The surface we are looking at lies on a NIPSNAP domain-containing protein from Paenibacillus. It combines helices and loops with a little strand, mixing hydrophobic and charged side chains. The binder was an antibody Fv. All structures and binding effects were computed, and none was measured.

Target: MNKVFVEYRIDGEAREDYLQFMQSMGEGARFELYEGTDQPNLFVELWSGLDKEGYLRLKEERLNEETGPWAKLNGMVSGGKDKVHIWHFQKVR

Starting design: VH: QVQLVQSGAEVKKPGASVKVSCKASGYTFTKSGINWVRQAPGQGLEWIGWILIGLDVTKYNEKFKGRVTMTRDTSISTAYMELSRLRSDDTAVYYCATRGVDEDSVLAYWGQGTLVTVSS VL: DIQMTQSPSSLSASVGDRVTITCKASQNGLSEVAWFQQKPGKAPKALIYSDDKLQSGVPSRFSGSGSGTDFTLTISSLQPEDFATYYCQQSDLGRMTFGQGTKLEIK

Here is the predicted structure of the unmutated complex.
């Protein structure tokens, strides 16, 4: 079972808007959202059930500079979209 | 109790525009999105787009991009969908729908629908 | 974009029958699947969300299952009020897609 992790830090000023965005955008999405217990505003999306093709589609959409909701999200990220880290992990055990 | 109440039926000529309203009650309007879905006579459901009310962010089905505009007025808890340059195949019932504020739901709450008829 | 193809397009069944409707996505989606029921002249009603979770107020004879690209709605013992059209739905990166619908007629 593979996982995709999406990690970024949200600007403190954008926190409320970010949480509202994710509350709306989390509609039926295959991820759980976590915040660092020792690192406020550091968020991790944990996506389950994505194969290599699904990971690449997610990565392209999330890092695309075009208009739309993911571009809005990237504008809330500390350091912008370059600081949105996306990894595809294979289960080892 | 979450409720979505839509504006009444409309008859339009080709080339005109229509603006359908959707008044929300029973939840915090700004904490959720509104989806717009249409259904032509005898046909299935077709997603038009959504608006995130609090952030005023929209996403449109590419089929409608350039002809659709979704807006809202938070002071009266009302969302709007405007479709321009109407043609006969835009004849449909137009629905607004929301999940409310329950994160475990998908489009649980639907308006009653607004029939838009486009005829010469 | 993901396309959702339902099978069958229509079917007839008797009260008490077990009915299965399938939905196939053209590619692995990035969101969970939902199922809706629609009766003539009415707005759709949510039945199933998150692939297999029952919406509040929906009878337990309805169930959802599936993963990847293949999803199923099952009615374990068909009732007269289940005459309706059923739609699957999936979101893909914020783009919502419905199946074409399955019309269920009671014999």
């Amino acid at each position: 079972m593979n996982k995709v992790f999406v990690e970024y830090r949200i600007d403190g000023e954008a926190r409320e808007d970010y949480l509202q965005f994710m509350q709306s955008m989390g509609e039926g999405a295959r991820f759980e959202l976590y915040e660092g217990t020792d690192q406020p505003n550091l968020f991790v999306e944990l996506w389950s059930g994505l194969d290599k093709e699904g990971y690449l589609r997610l990565k392209e959409e999330r890092l695309n500079e075009e208009t739309g909701p993911w571009a809005k999200l990237n504008g809330m990220v500390s350091g912008g979209k370059d600081k949105v880290h996306i990894w595809h992990f294979q289960k080892v055990r | 109790q979450v409720q979505l109440v839509q504006s009444g039926a409309e008859v339009k000529k080709p080339g005109a525009s229509v603006k359908v309203s959707c008044k929300a009650s029973g939840y915090t309007f700004t904490k959720s999105g509104i989806n717009w879905v249409r259904q032509a006579p005898g046909q299935g459901l077709e997603w038009i787009g959504w608006i995130l009310i609090g952030l005023d962010v929209t996403k449109y089905n590419e089929k409608f991009k350039g002809r659709v505009t979704m807006t809202r007025d938070t002071s009266i808890s009302t969302a709007y969908m405007e479709l321009s340059r109407l043609r006969s195949d835009d004849t449909a019932v137009y629905y607004c729908a929301t999940r409310g504020v329950d994160e475990d739901s998908v489009l649980a709450y639907w308006g009653q629908g607004t029939l838009v008829t486009v005829s010469s | 974009d993901i396309q959702m193809t339902q099978s069958p397009s229509s079917l007839s069944a008797s009260v008490g029958d077990r009915v299965t409707i399938t939905c196939k996505a053209s590619q692995n989606g990035l969101s969970e699947v939902a199922w809706f029921q629609q009766k003539p002249g009415k707005a759709p009603k949510a039945l199933i969300y998150s692939d297999d979770k029952l919406q509040s107020g929906v009878p337990s004879r309805f169930s959802g299952s599936g993963s990847g690209t293949d999803f199923t709605l099952t009615i374990s013992s068909l009732q007269p009020e289940d005459f309706a059209t059923y739609y699957c739905q999936q979101s893909d990166l914020g783009r919502m897609t419905f199946g074409q619908g399955t019309k269920l007629e009671i014999k």

H: and L: mark the heavy and light chains, each numbered sequentially, and unprefixed residues belong to the target.

## Trial 1

L:S31N + L:D51S left predicted affinity about the same. The backbone hydrogen bond from L:S31 to R30 disappeared, as did the salt bridge from L:D51 to R30, so neither seemed essential here. The starting sequence remained the working design.

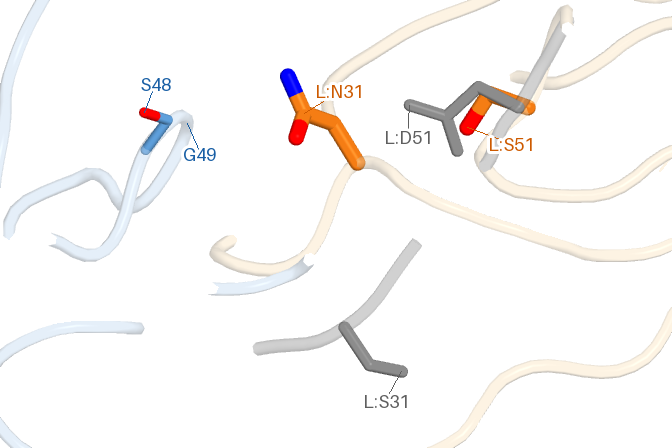
L:S31N + L:D51S near S48 and G49, with the old binder overlaid on the new pose, old side chains gray, new ones orange and target residues blue. In every panel, a dashed line is a polar contact in that particular model; the discussion ignores those that don't recur across predictions.

## Trial 2

With H:E103N + L:E32Y, computed binding was essentially unchanged, and neither was kept. H:N103 only grazed Q23, where glutamate had packed. L:Y32 preserved both the packing on R30 and the main-chain hydrogen bond with G28, which needs no particular side chain.

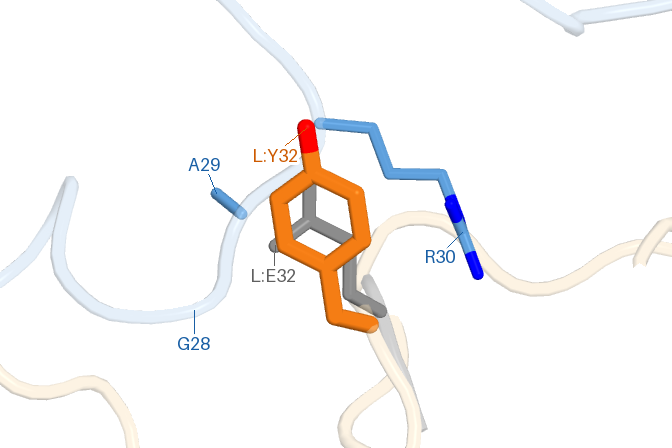
L:E32Y beside G28, A29 and R30.

## Trial 3

L:L30F + L:E32M was predicted to bind better and became the working design. Leucine had touched L50 and G54, while the larger ring also reached W47, R57 and L58. Methionine added packing on G28. Both retained their backbone hydrogen bonds, so fuller packing probably explained the pair's gain.

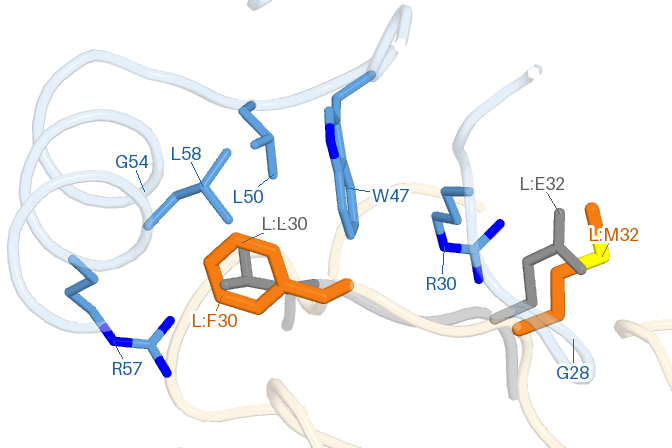
L:L30F + L:E32M among G28, R30, W47, L50 and L58.

## Trial 4

Predicted affinity was lower for H:V57D + L:L93I, which was dropped. Aspartate lost valine's packing on P69. In CDR-L3, isoleucine reached W47 but gave up L58, E61 and a backbone hydrogen bond to W70. Either the new charge or the altered branching could have been responsible.

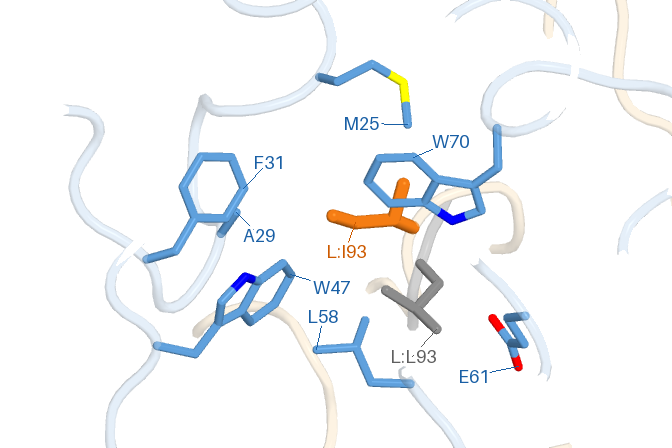
L:L93I near W47, L58, E61 and W70.

## Trial 5

H:L52R + H:G54N was predicted to bind far worse and was discarded. In CDR-H2, leucine had rested on S24 and glycine had brushed Q20. Larger polar residues may have crowded that helix, but the variant had no reliable pose to inspect.

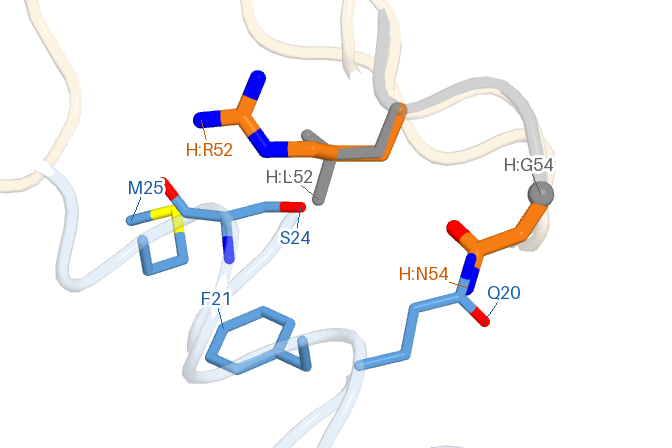
H:L52R + H:G54N overlaid on the earlier design's pose, beside Q20, F21, S24 and M25.

## Trial 6

Computed binding went down with H:L55N + H:V106H, so the working design stood. Leucine had packed against D17 and F21, which asparagine hardly reached. Histidine gained a hydrogen bond to E27, apparently too little compensation for the lost hydrophobic cover.

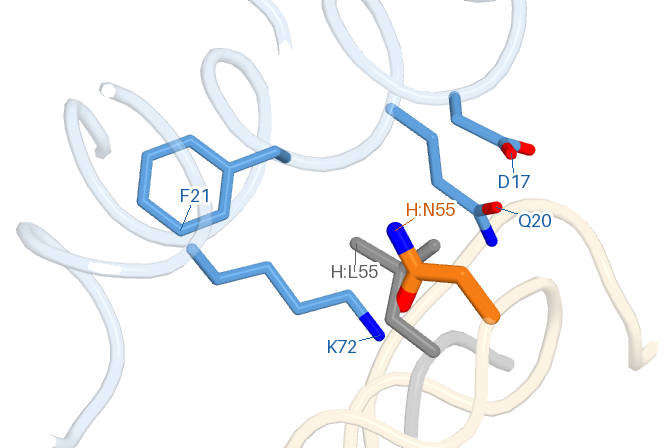
H:L55N near D17, Q20, F21 and K72.

## Trial 7

H:V57I + L:F30Y was predicted to bind far better, and both were carried forward. Isoleucine retained P69 and K72 and, one carbon larger, reached F21. Tyrosine stayed against W47 and L50 and gained a hydrogen bond to the backbone of G54, though it no longer packed on R57 or L58. Meanwhile, R57 exchanged L:Q27 for a salt bridge with L:D1.

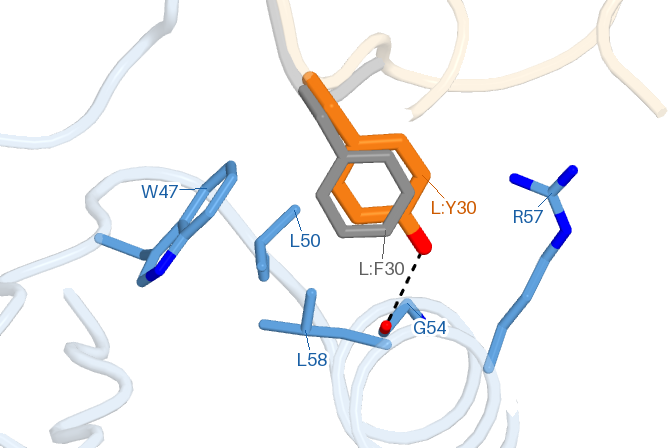
L:F30Y among W47, L50, G54, R57 and L58.

## Trial 8

For H:L55V + L:R95F, predicted affinity was much lower, and the pair was rejected. The shorter valine lost F21, although its backbone bonded to Q20. Phenylalanine gave up arginine's salt bridge with E61 and found no lasting partner.

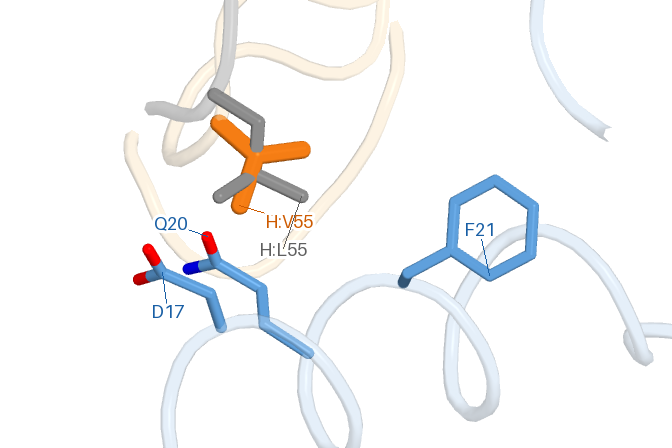
H:L55V beside D17, Q20 and F21.

## Trial 9

L:D92T + L:R95D sent computed binding sharply down and was set aside. Both residues lost salt bridges, L:D92 with R57 and L:R95 with E61. CDR-L3 had offered each an opposite charge, and this pairing probably mattered.

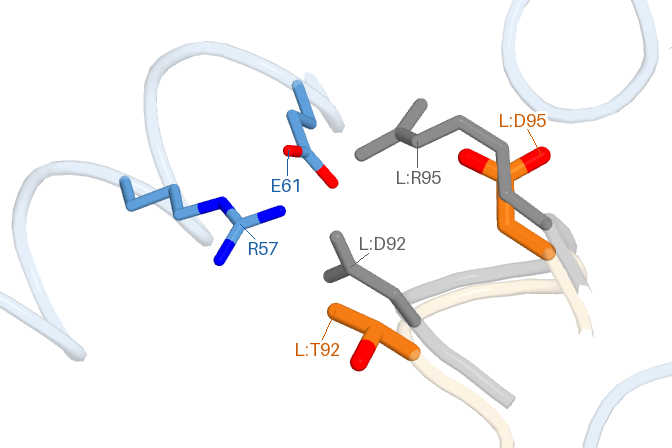
L:D92T + L:R95D near R57 and E61.

## Trial 10

L:G29P + L:R95Y was predicted to bind much worse and was not retained. Proline, like glycine, scarcely met the target, though it could have constrained CDR-L1. Tyrosine made no stable contact, again removing the bridge to E61. That bridge seemed worth having despite L:R95 lying near the similarly charged R57.

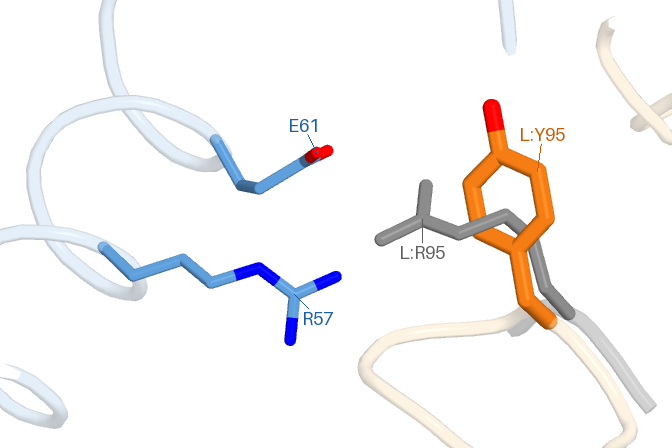
L:R95Y near R57 and E61.

## Trial 11

With H:G54D + L:Y30F, predicted affinity was far lower, leaving the working design in place. Aspartate packed on Q20 but brought negative charge near D17. Phenylalanine recovered its earlier packing and lost the hydrogen bond to the target's G54. Repulsion and the missing hydroxyl were both plausible causes.

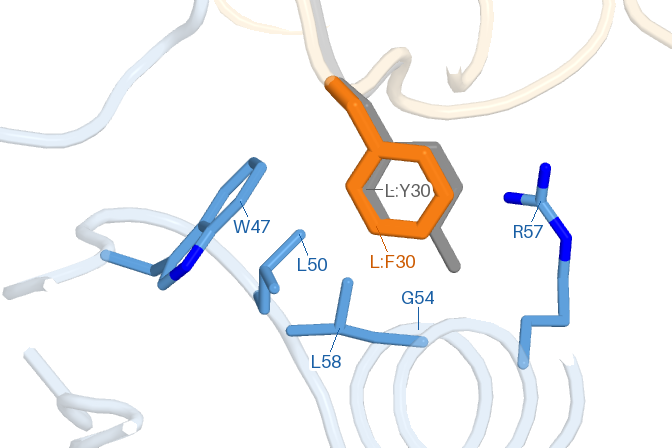
L:Y30F among W47, L50, G54, R57 and L58.

## Trial 12

Computed binding fell steeply for H:G54Q + L:L93N, and neither stayed. Glutamine settled against Q20, while H:L55 lost that contact. Asparagine could hydrogen-bond to W70 but abandoned leucine's packing on W47 and L58, suggesting that a polar group suited this hydrophobic patch poorly.

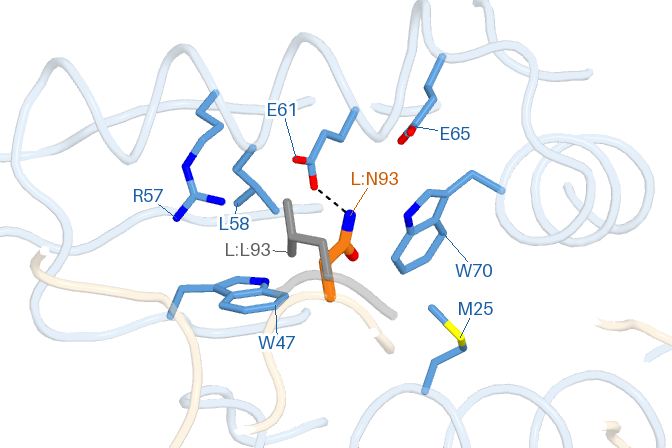
L:L93N near W47, L58, E61 and W70.

## Trial 13

H:G54S + H:I57V was predicted to bind worse and went no further. Serine gained a hydrogen bond to Q20, but H:L55 again lost its packing there. Valine no longer reached F21, which was consistent with isoleucine having helped earlier, without isolating its effect.

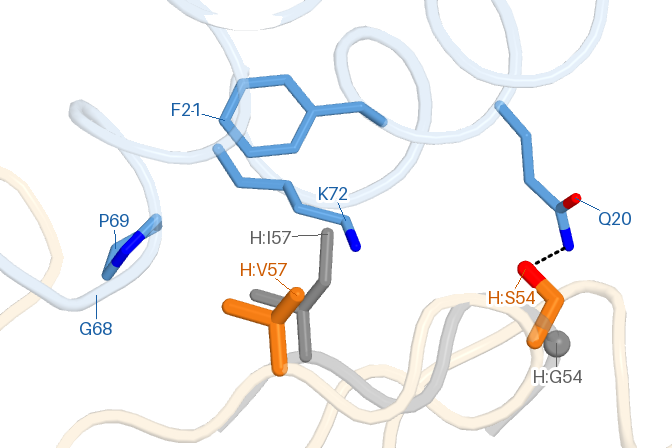
H:G54S + H:I57V beside Q20, F21, P69 and K72.

## Trial 14

Predicted affinity was much lower with L:G29D + L:S31N, which was also dropped. Aspartate formed a salt bridge with R57, and asparagine kept the backbone bond to R30. However, L:D1 lost R57, L:Y30 lost its bond to G54, and L:L93 its bond to W70. Since L:S31N had appeared in a neutral pair, I would tentatively suspect the glycine replacement.

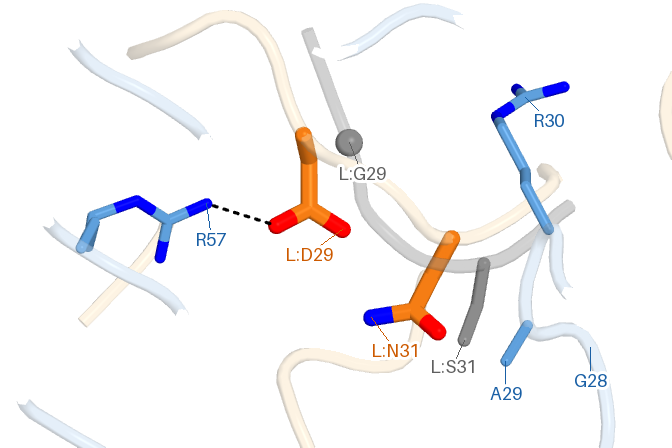
L:G29D + L:S31N near G28, A29, R30 and R57.

## Trial 15

H:V106Y + L:D51E drove computed binding far down and was not adopted. Tyrosine packed on E27, which valine had only skimmed, and glutamate preserved the bridge to R30. These local contacts did not explain the drop. Elsewhere, L:Y30 lost its bond to G54 and L:D1 its bridge to R57, perhaps because the larger residues shifted the fit.

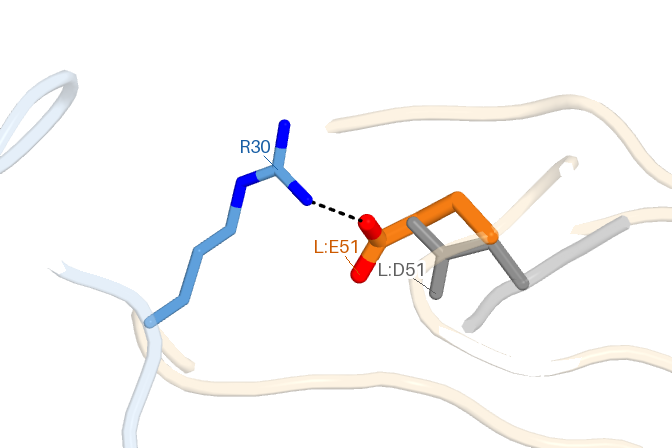
L:D51E beside R30.

## Trial 16

H:R99H + H:D104G was predicted to bind better and became the working design. In CDR-H3, histidine packed on E27 as arginine had. Aspartate had lacked a steady partner, and glycine only brushed E27. Removing an acid near E27 or relaxing the loop may have helped. L:N28 also gained a hydrogen bond to the backbone of G49.

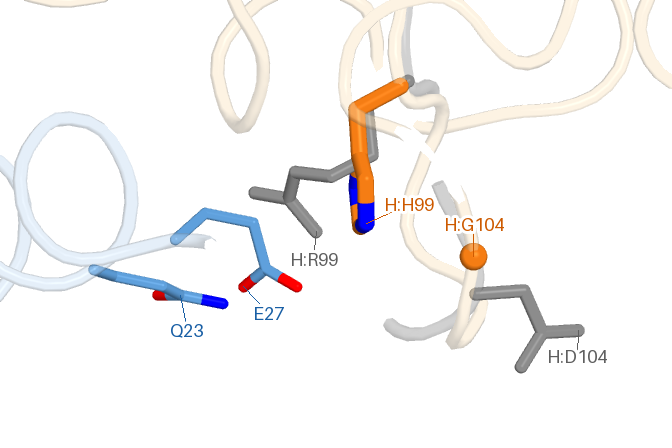
H:R99H + H:D104G near Q23 and E27.

## Trial 17

For L:Y30R + L:G94Y, predicted affinity was far lower, and the pair was discarded. Arginine still packed on W47 and L50 and formed a salt bridge with E61, but it lost the bond to G54 and approached the positive R57. L:Y94 added packing on M25 and P69, where glycine had just grazed M25. The new contacts apparently could not offset the disruption.

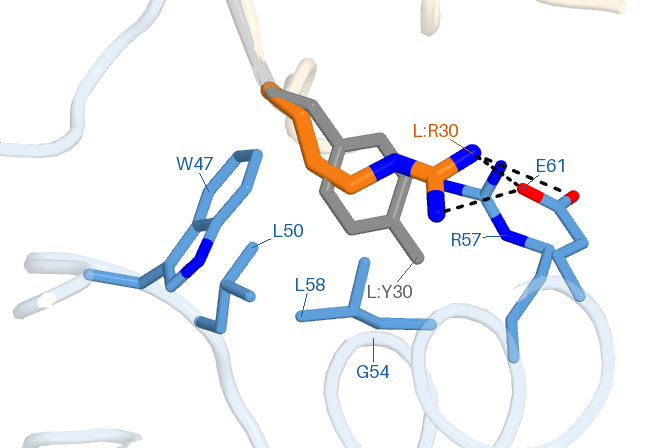
L:Y30R among W47, L50, G54, R57 and E61.

## The resulting design

The best design overall came from trial 16. It carried H:V57I + H:R99H + H:D104G + L:L30Y + L:E32M and was predicted to bind far better than the start, with a confidently modelled interface.

Final design: VH: QVQLVQSGAEVKKPGASVKVSCKASGYTFTKSGINWVRQAPGQGLEWIGWILIGLDITKYNEKFKGRVTMTRDTSISTAYMELSRLRSDDTAVYYCATHGVDEGSVLAYWGQGTLVTVSS VL: DIQMTQSPSSLSASVGDRVTITCKASQNGYSMVAWFQQKPGKAPKALIYSDDKLQSGVPSRFSGSGSGTDFTLTISSLQPEDFATYYCQQSDLGRMTFGQGTKLEIK

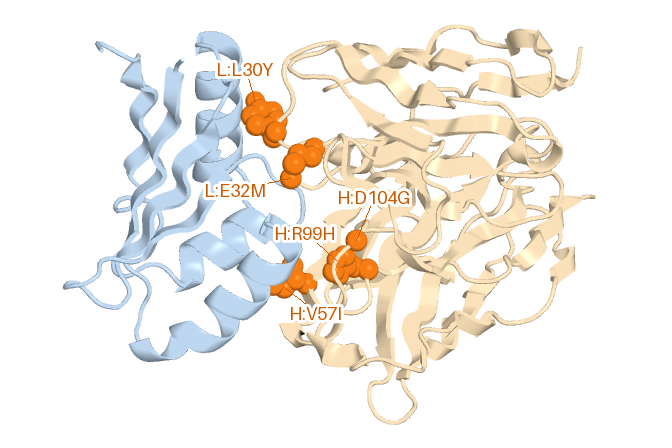
The whole final complex, with the target pale blue, the binder pale orange and side chains changed from the start as orange spheres.

So what did this target want? Because substitutions came in pairs, individual preferences remained inferences. On the light chain, the predictions favored tyrosine at L:30, covering W47 and L50 and bonding to G54, and leucine at L:93 against W47 and L58. They favored backbone pairing from L:Y30 and L:M32 to R30 and G28, an acid at L:92 for R57, and arginine at L:95 for E61.

On the heavy chain, they favored hydrophobic cover along F21, S24, M25 and P69 from H:W50, H:L52, H:L55 and H:I57, with H:H99 and H:G104 near E27. They argued against shortening those hydrophobic side chains or making them polar, replacing the glycines at H:54, L:29 or L:94, and adding like charge beside D17 or R57. A new hydrogen bond or salt bridge did not raise predicted affinity when established contacts were lost alongside it.